Side-chain swaps in a minibinder against a Pedobacter winged helix-turn-helix regulator

The starting design was a 92-residue minibinder that laid its second and third helices against a winged helix-turn-helix transcriptional regulator from Pedobacter. All structures and binding effects described here were predicted by computation, not measured.

Target sequence: MEKTRNTQCIKELMNLRDSFDALNGKWKLPVLQYLFNRQDELNGFRKIAQGIEGISDKMLAKELRELEENNLIQKLCCEVSHSSIRYQISEHGKTTIPLIRTLVEWGRMHREVATNIIKKPS

Starting binder sequence: DLKKLIAKTALAALRFIQKILIENPQLLDIAAKAYKPLVIFLHEYSEELFGDEDMDDEEVNLEVEIAYAIDGIYDIIVELKKKRDDDDDDDN

Predicted complex (target, then binder):
């Protein structure tokens, strides 16, 4: 029992670390959310850069490469009748959407706590 | 090095095609024919050209400029084809 519990804690820490390695940084989850919400659109680099406020072009290029490397998005070329490079969320990338929704709700609650309680009532 | 030279050459070719389309829209078919293999090449060789974790500022800038050039040319081609098709269609 004690050894089994310690082994499970180690596995959970490794799984958490793998999640951070795949989703690290400020922008990967916002990019995934952007693409999920626009699955019926042609999402080229410029459109994504303009659609996510505050991300630099350099950072977006890096985040898109890393997301593709982890199979969370697909980079598509010249499908159908048009010669363009566009990005879409993959089926594996869609598995992050429940996580993103949870983080959005937690962020809302955290901001409310920070606004209403962090001031010391001294 | 050779990767950076290839990227610079591809960017120059894209910018030339974009200039042709802007200044000579009647050359749409020729420009699109030249544009397509460049986009396919840049897509297929993206990892070899821009896959290094230690890219310097010039390499990152080339990657971004290429992406913007591709998007810009694509937008122009789509708009020009739309004008040509609208001249032939009654839109039912």
């Amino acid at each position: 029992m004690e050894k089994t519990r310690n082994t499970q804690c180690i596995k959970e820490l490794m799984n958490l670390r793998d999640s951070f390695d795949a989703l690290n940084g400020k922008w990967k989850l916002p990019v995934l959310q952007y693409l999920f919400n626009r699955q019926d659109e042609l999402n080229g680099f410029r459109k994504i850069a303009q659609g996510i406020e505050g991300i630099s072009d350099k950072m977006l290029a890096k985040e898109l490469r890393e997301l593709e490397e982890n199979n969370l998005i697909q980079k598509l070329c010249c499908e159908v009748s048009h010669s363009s490079i566009r990005y879409q969320i993959s089926e594996h990338g869609k598995t992050t959407i429940p996580l993103i929704r949870t983080l959005v709700e937690w962020g809302r609650m955290h901001r409310e706590v920070a606004t209403n309680i962090i001031k010391k009532p001294s | 090095d050779l990767k950076k030279l290839i990227a610079k050459t591809a960017l120059a070719a894209l910018r030339f095609i974009q200039k042709i389309l802007i200044e000579n829209p009647q050359l749409l078919d020729i420009a699109a024919k030249a544009y397509k293999p460049l986009v396919i090449f840049l897509h297929e060789y993206s990892e070899e050209l821009f896959g290094d974790e230690d890219m310097d500022d010039e390499e990152v800038n080339l990657e971004v400029e290429i992406a913007y050039a591709i998007d810009g040319i694509y937008d122009i081609i789509v708009e020009l084809k739309k004008k040509r098709d609208d001249d032939d269609d009654d839109d039912n």

On binder helix 3, V64, A67 and Y68 gathered around target F45, while D71 hydrogen-bonded to the backbone of target F45 and R46. On helix 2, V39 rested on target I85, and H43 lay along target strand residues K75, L76 and C77. Throughout, residues belong to the binder unless identified as the target's.

Trial 1. F50I+I70V was predicted to bind more weakly than the starting design, which remained the current lead. I50 packed against target R65 and E69 but lacked the backbone hydrogen bond that F50 had made to that arginine. V70 settled onto target I85, which I70 had only grazed. Meanwhile, E47 came close to target E68, so repulsion and the missing bond may have outweighed the added packing.

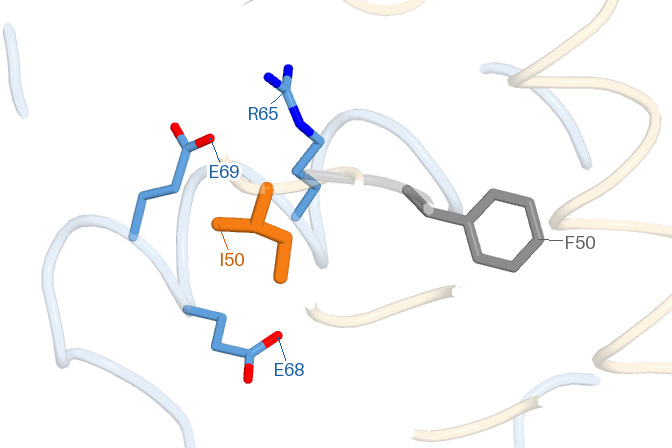
F50I near target R65, E68 and E69, with the old binder laid onto the new pose, the old side chain gray, the new one orange and target residues blue. Here and below, any dashes link polar atoms that lie close in one sampled model; the discussion ignores those that don't recur across predictions.

Trial 2. S46D+G72D was favored by the calculation and became the current lead. S46 had hydrogen-bonded to target K75, whereas D46 formed salt bridges with target K75 and R65, despite lying near target E68. D72 took over from D75 in pairing with target R46, and H43 and I70 gained packing on target I85. Both new acids plausibly suited their basic neighbors, though neither was tested alone.

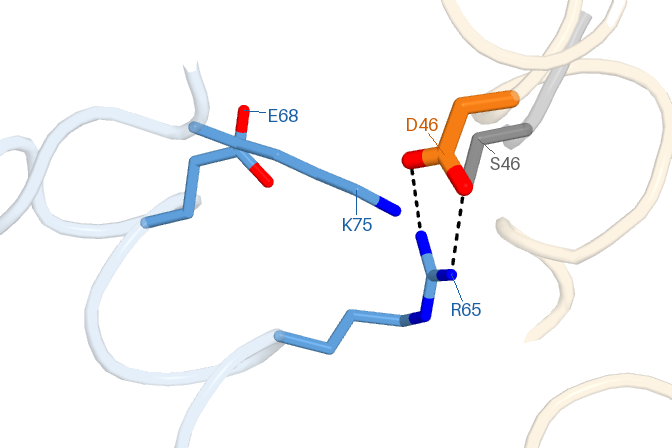
S46D beside target R65, E68 and K75.

Trial 3. I40F+H43I+D46Y+G51Y was strongly disfavored. Packing at position 40 moved from target C78 to E79, and Y51 gained hydrogen bonds to target E68 and K75. However, I43 no longer reached target K75 or L76, Y46 gave up the aspartate's salt bridges, and V39 came off target I85. A poorer fit along the target's strands was a likely cause.

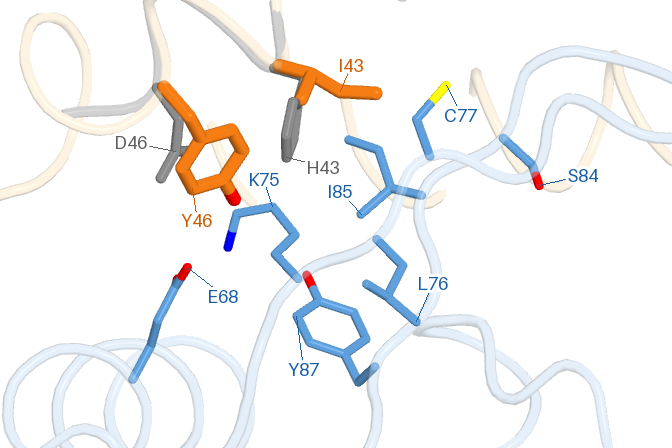
H43I+D46Y among target E68, K75, L76, C77, S84, I85 and Y87.

Trial 4. D46S+D72N left predicted binding about the same and was not kept. Hydrogen bonds from S46 to target K75 and from N72 to target R46 replaced the salt bridges, while D75 resumed its pairing with target R46. Neutral polar groups apparently sufficed here, at least with another acid close by.

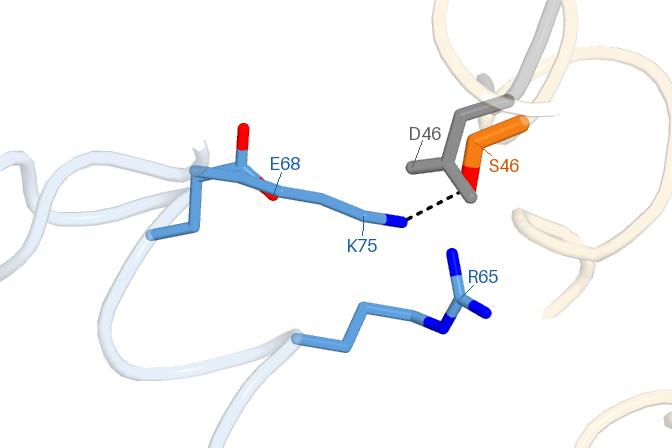
D46S with target R65, E68 and K75.

Trial 5. K36R+G51D+N61Q+D71A was predicted to impair binding. R36 gained hydrogen bonds to target C78 and S83, D51 found no lasting partner, and Q61 merely packed against target K58, where N61 had made a hydrogen bond. A71 could not accept the hydrogen bonds from the backbone of target F45 and R46. Exposed backbone amides are good partners for a carboxylate, making this loss a plausible contributor.

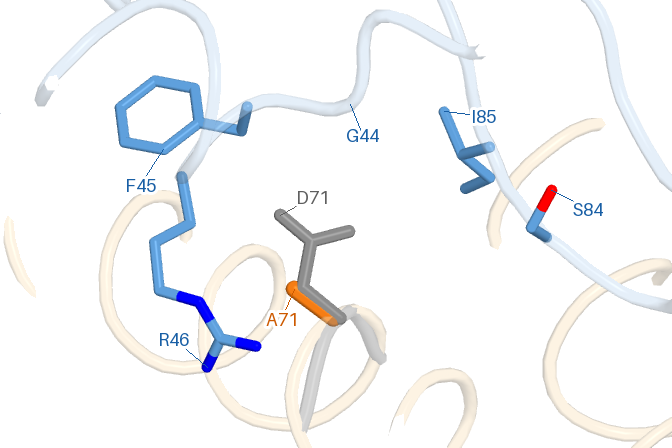
D71A near target G44, F45, R46, S84 and I85.

Trial 6. Y35N+K36H+E47K+N61D was predicted to bind more tightly, and all four swaps entered the current lead. N35 largely let go of target S83, but H36 hydrogen-bonded to that serine and to the backbone of target V80. D61 turned a hydrogen bond with target K58 into a salt bridge. E47K sacrificed a salt bridge to target R65 but removed an acid from beside target E69, which may have eased repulsion. D46 and F50 also lost their bonds to target R65.

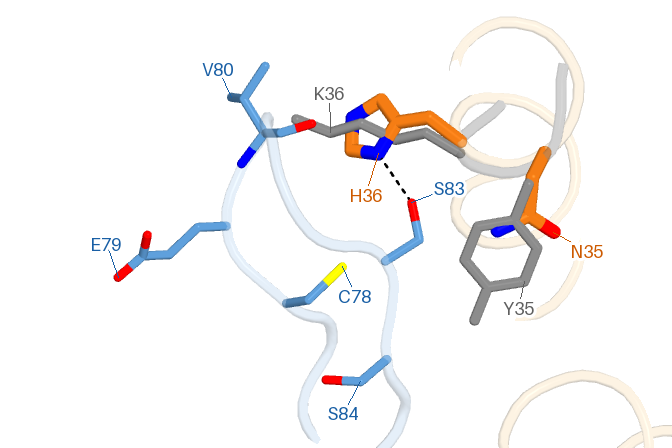
Y35N+K36H alongside target C78, E79, V80, S83 and S84.

Trial 7. V39L+A67T was predicted to bind far more weakly. The longer L39 exchanged target I85 for S84. T67 still met target F45, but V64 lost its hold on that ring, and H43 parted from target I85. These snug sites seemed to leave little room for extra bulk, although either swap could have been responsible.

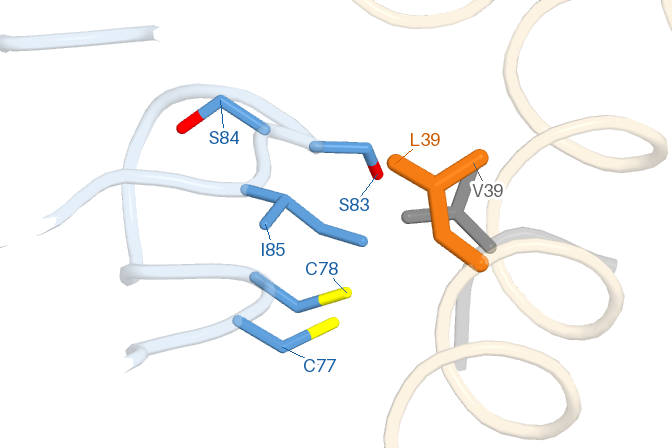
V39L with target C77, C78, S83, S84 and I85.

Trial 8. H36K+D46I was disfavored by the calculation. K36 leaned on target C78 without the histidine's hydrogen bonds, and I46 only brushed target K75, with which D46 had formed a salt bridge. Unlike the serine tolerated in trial 4, isoleucine offered that lysine no polar partner, which may explain the cost.

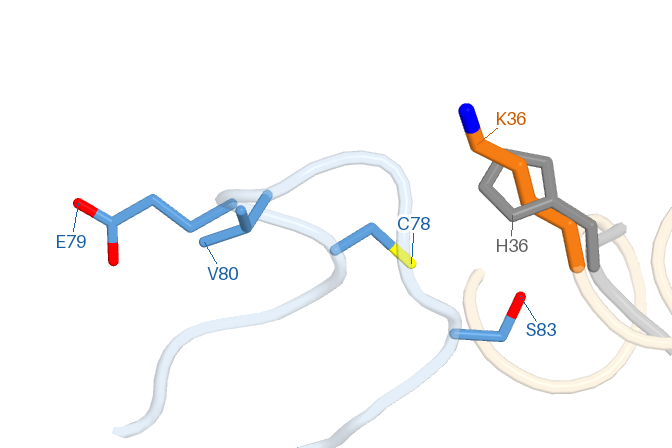
H36K near target C78, E79, V80 and S83.

Trial 9. H36K+D61E made little difference to predicted binding, so the current lead stood. The hydrogen bonds of H36 vanished again, and E61 did not maintain the salt bridge to target K58. New packing of I40 on target C78 and V78 on target H82 may have compensated. Since H36K was tolerated here, D46I became the likelier cause of the result in trial 8.

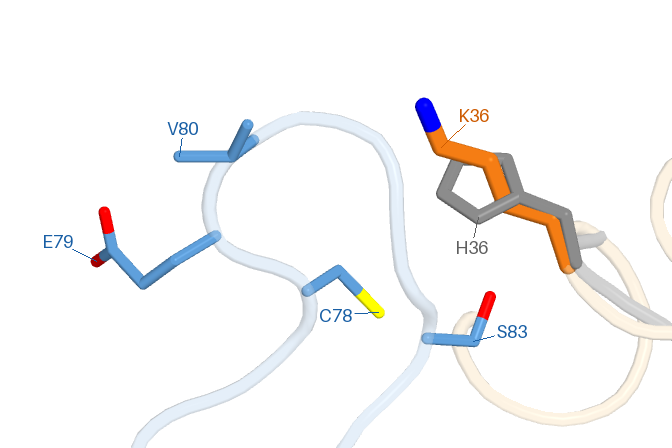
H36K shown with target C78, E79, V80 and S83.

Trial 10. With F50V+Y68R, the design was predicted to bind more weakly. V50 touched target E69, whereas F50 had skimmed target R65. R68 stayed on target F45 and replaced the tyrosine's hydrogen bond to target D57 with a salt bridge, but lost the packing against target R46. An aromatic ring may fit beside that arginine better than another positive charge does.

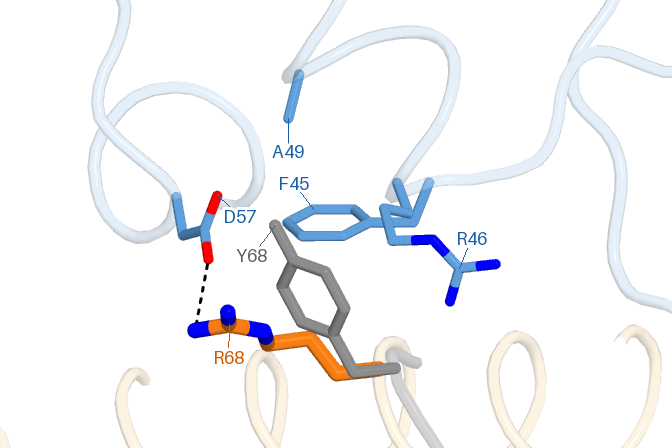
Y68R among target F45, R46, A49 and D57.

Trial 11. K47I+V78Q was neither favored nor disfavored and was set aside. I47 lost the lysine's glancing contact with target E68, and Q78, like valine, hardly reached target H82. D46 and F50 regained their bonds to target R65 without evident benefit. A positive charge at position 47 thus appeared unnecessary.

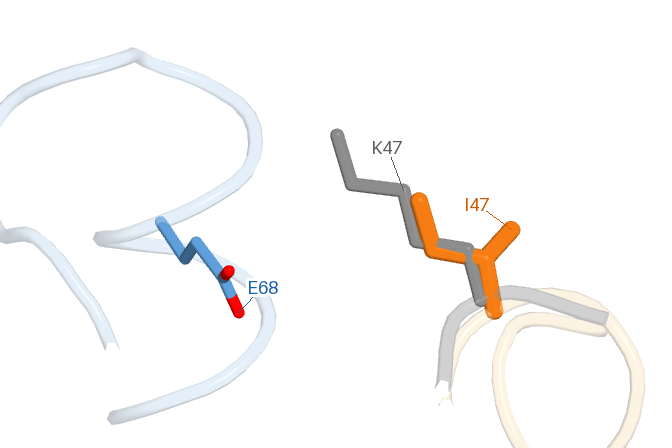
K47I and target E68.

Trial 12. After V39T+D57E, predicted binding was essentially unchanged, and the current lead was retained. T39 shifted from target S83 to C78 while staying on target I85, and E57 extended into a salt bridge with target K58. Threonine has nearly the shape of valine, which may be why it preserved the strand contact that leucine had lost.

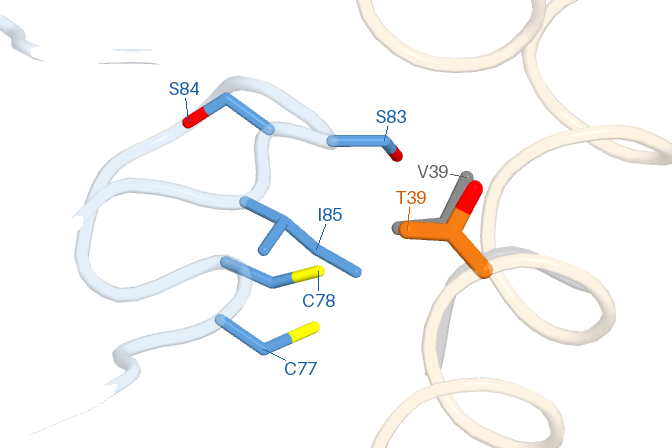
V39T beside target C77, C78, S83, S84 and I85.

Trial 13. I40M+V64A was predicted to impair binding severely. M40 gained packing on target C78, but A64 reached only target D57, losing the valine's contact with target F45. Covering an exposed aromatic ring is a common source of binding energy, so the smaller side chain at position 64 was the more probable cause.

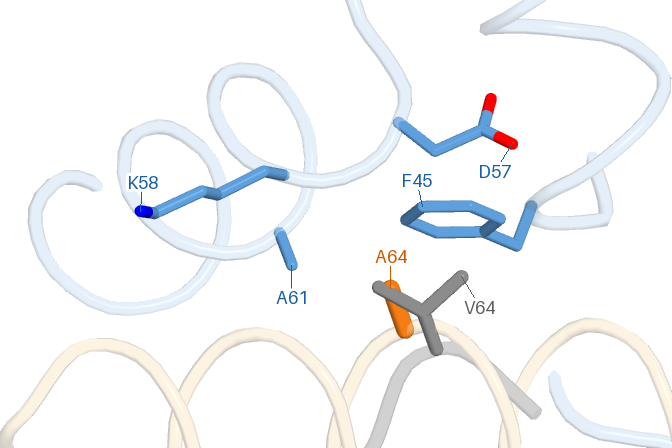
V64A near target F45, D57, K58 and A61.

Trial 14. F50Y+D75R was disfavored. Y50, like F50, made only marginal contact with target R65. R75 placed a positive charge near target R46, where an acid had been, so repulsion offered the simplest explanation.

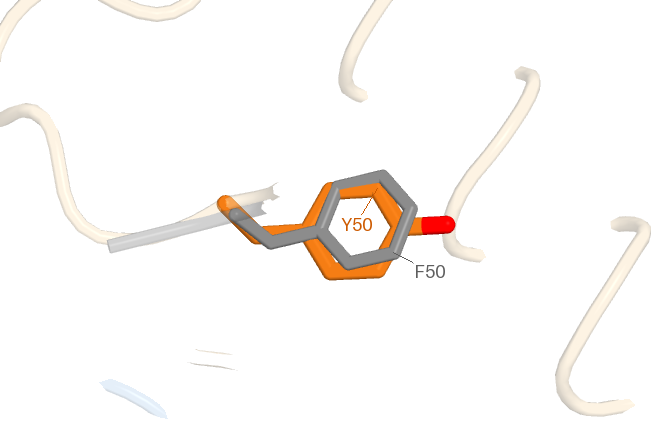
F50Y, with no target residue near enough to be drawn.

Trial 15. H43L+V64R was predicted to bind much more weakly. L43 kept most of the histidine's packing but missed target L76. R64 lay against target D57 and left target F45, while D61 lost its salt bridge to target K58. As in trials 7 and 13, a large predicted penalty accompanied the separation of position 64 from target F45, suggesting that this contact mattered.

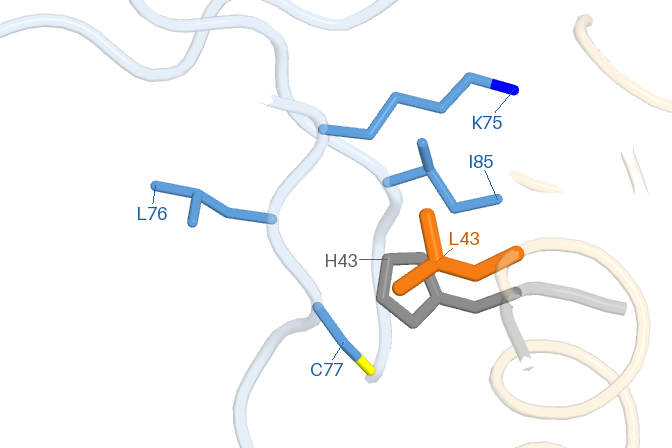
H43L with target K75, L76, C77 and I85.

Trial 16. N35Y+H36K came out about level with the current lead in the calculation and was not adopted. Restoring these starting residues removed the hydrogen bonds of H36 and returned that of Y35 to the backbone of target S83. The two arrangements seemed interchangeable, which pointed to E47K, N61D or both as the source of the gain in trial 6.

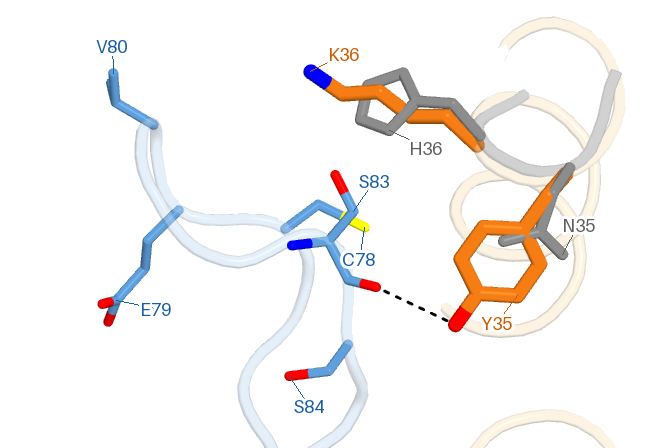
N35Y+H36K alongside target C78, E79, V80, S83 and S84.

Trial 17. E63Q+Y68M+D71E+K81R was heavily disfavored by the calculation. Q63 lost the salt bridge to target R65, and M68 lost both packing and a hydrogen bond with target D57. The longer E71 still bonded to the backbone of target F45, but no longer to that of target R46. R81 gained a hydrogen bond to the backbone of target S81, apparently too little to offset the disruption along helix 3.

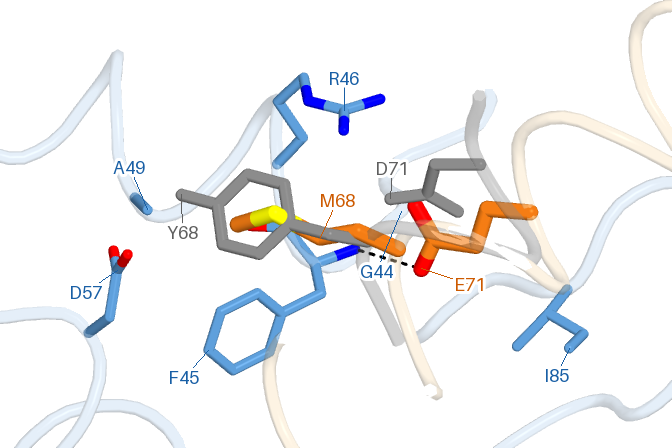
Y68M+D71E among target G44, F45, R46, A49, D57 and I85.

Trial 18. I30E+K81E was predicted to improve binding and became the current lead. K81 had only skirted target S81 and H82, whereas E81 packed against that histidine and hydrogen-bonded to it. V78 also closed onto target H82. E30, like I30, had no stable target contact, so K81E was the likelier contributor, though an indirect effect of I30E remained possible.

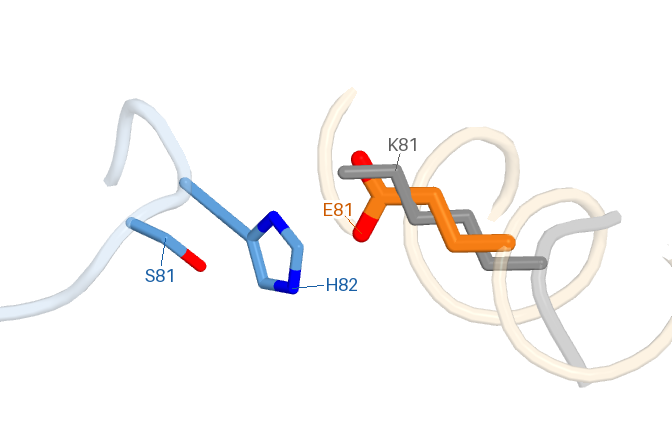
K81E beside target S81 and H82.

The best design overall came from trial 18 and carried I30E+Y35N+K36H+S46D+E47K+N61D+G72D+K81E. It was predicted to bind far more tightly than the starting design, and its interface was modelled with confidence.

Final binder sequence: DLKKLIAKTALAALRFIQKILIENPQLLDEAAKANHPLVIFLHEYDKELFGDEDMDDEEVDLEVEIAYAIDDIYDIIVELEKKRDDDDDDDN

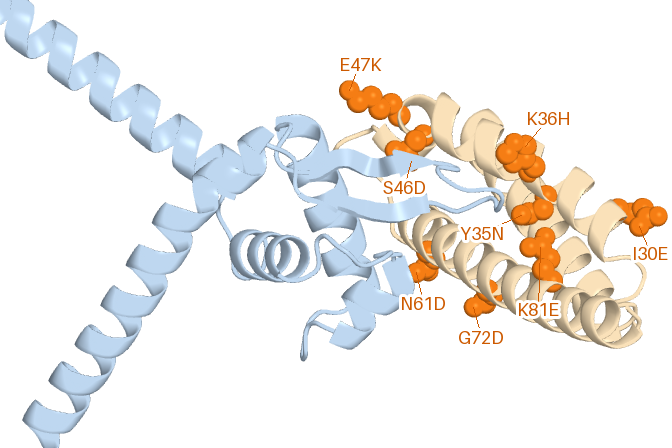
The whole final complex, with the target pale blue, the binder pale orange and side chains that differ from the start as orange spheres.

Because swaps always came in groups, the preferences at single positions remain inferences. The predictions favored a closely fitted core, with V64, a small A67 and an aromatic Y68 around target F45, and the short carboxylate of D71 on the adjoining target backbone. Along the target's strands, they favored H43 and a compact, branched residue such as valine or threonine at position 39.

Around that core, the predictions favored acidic or polar partners for the target's basic residues: position 46 for target K75, E63 for target R65, and positions 72 and 75 for target R46. They also favored designs with E81 against target H82 and no acid at position 47, while positions 35, 36 and 61 allowed alternatives. The changes to avoid, by these predictions, were uncovering target F45, adding bulk at positions 39 and 67 together, replacing H43, Y68 or D71, placing a large hydrophobic residue at position 46, and bringing positive charge near target R46.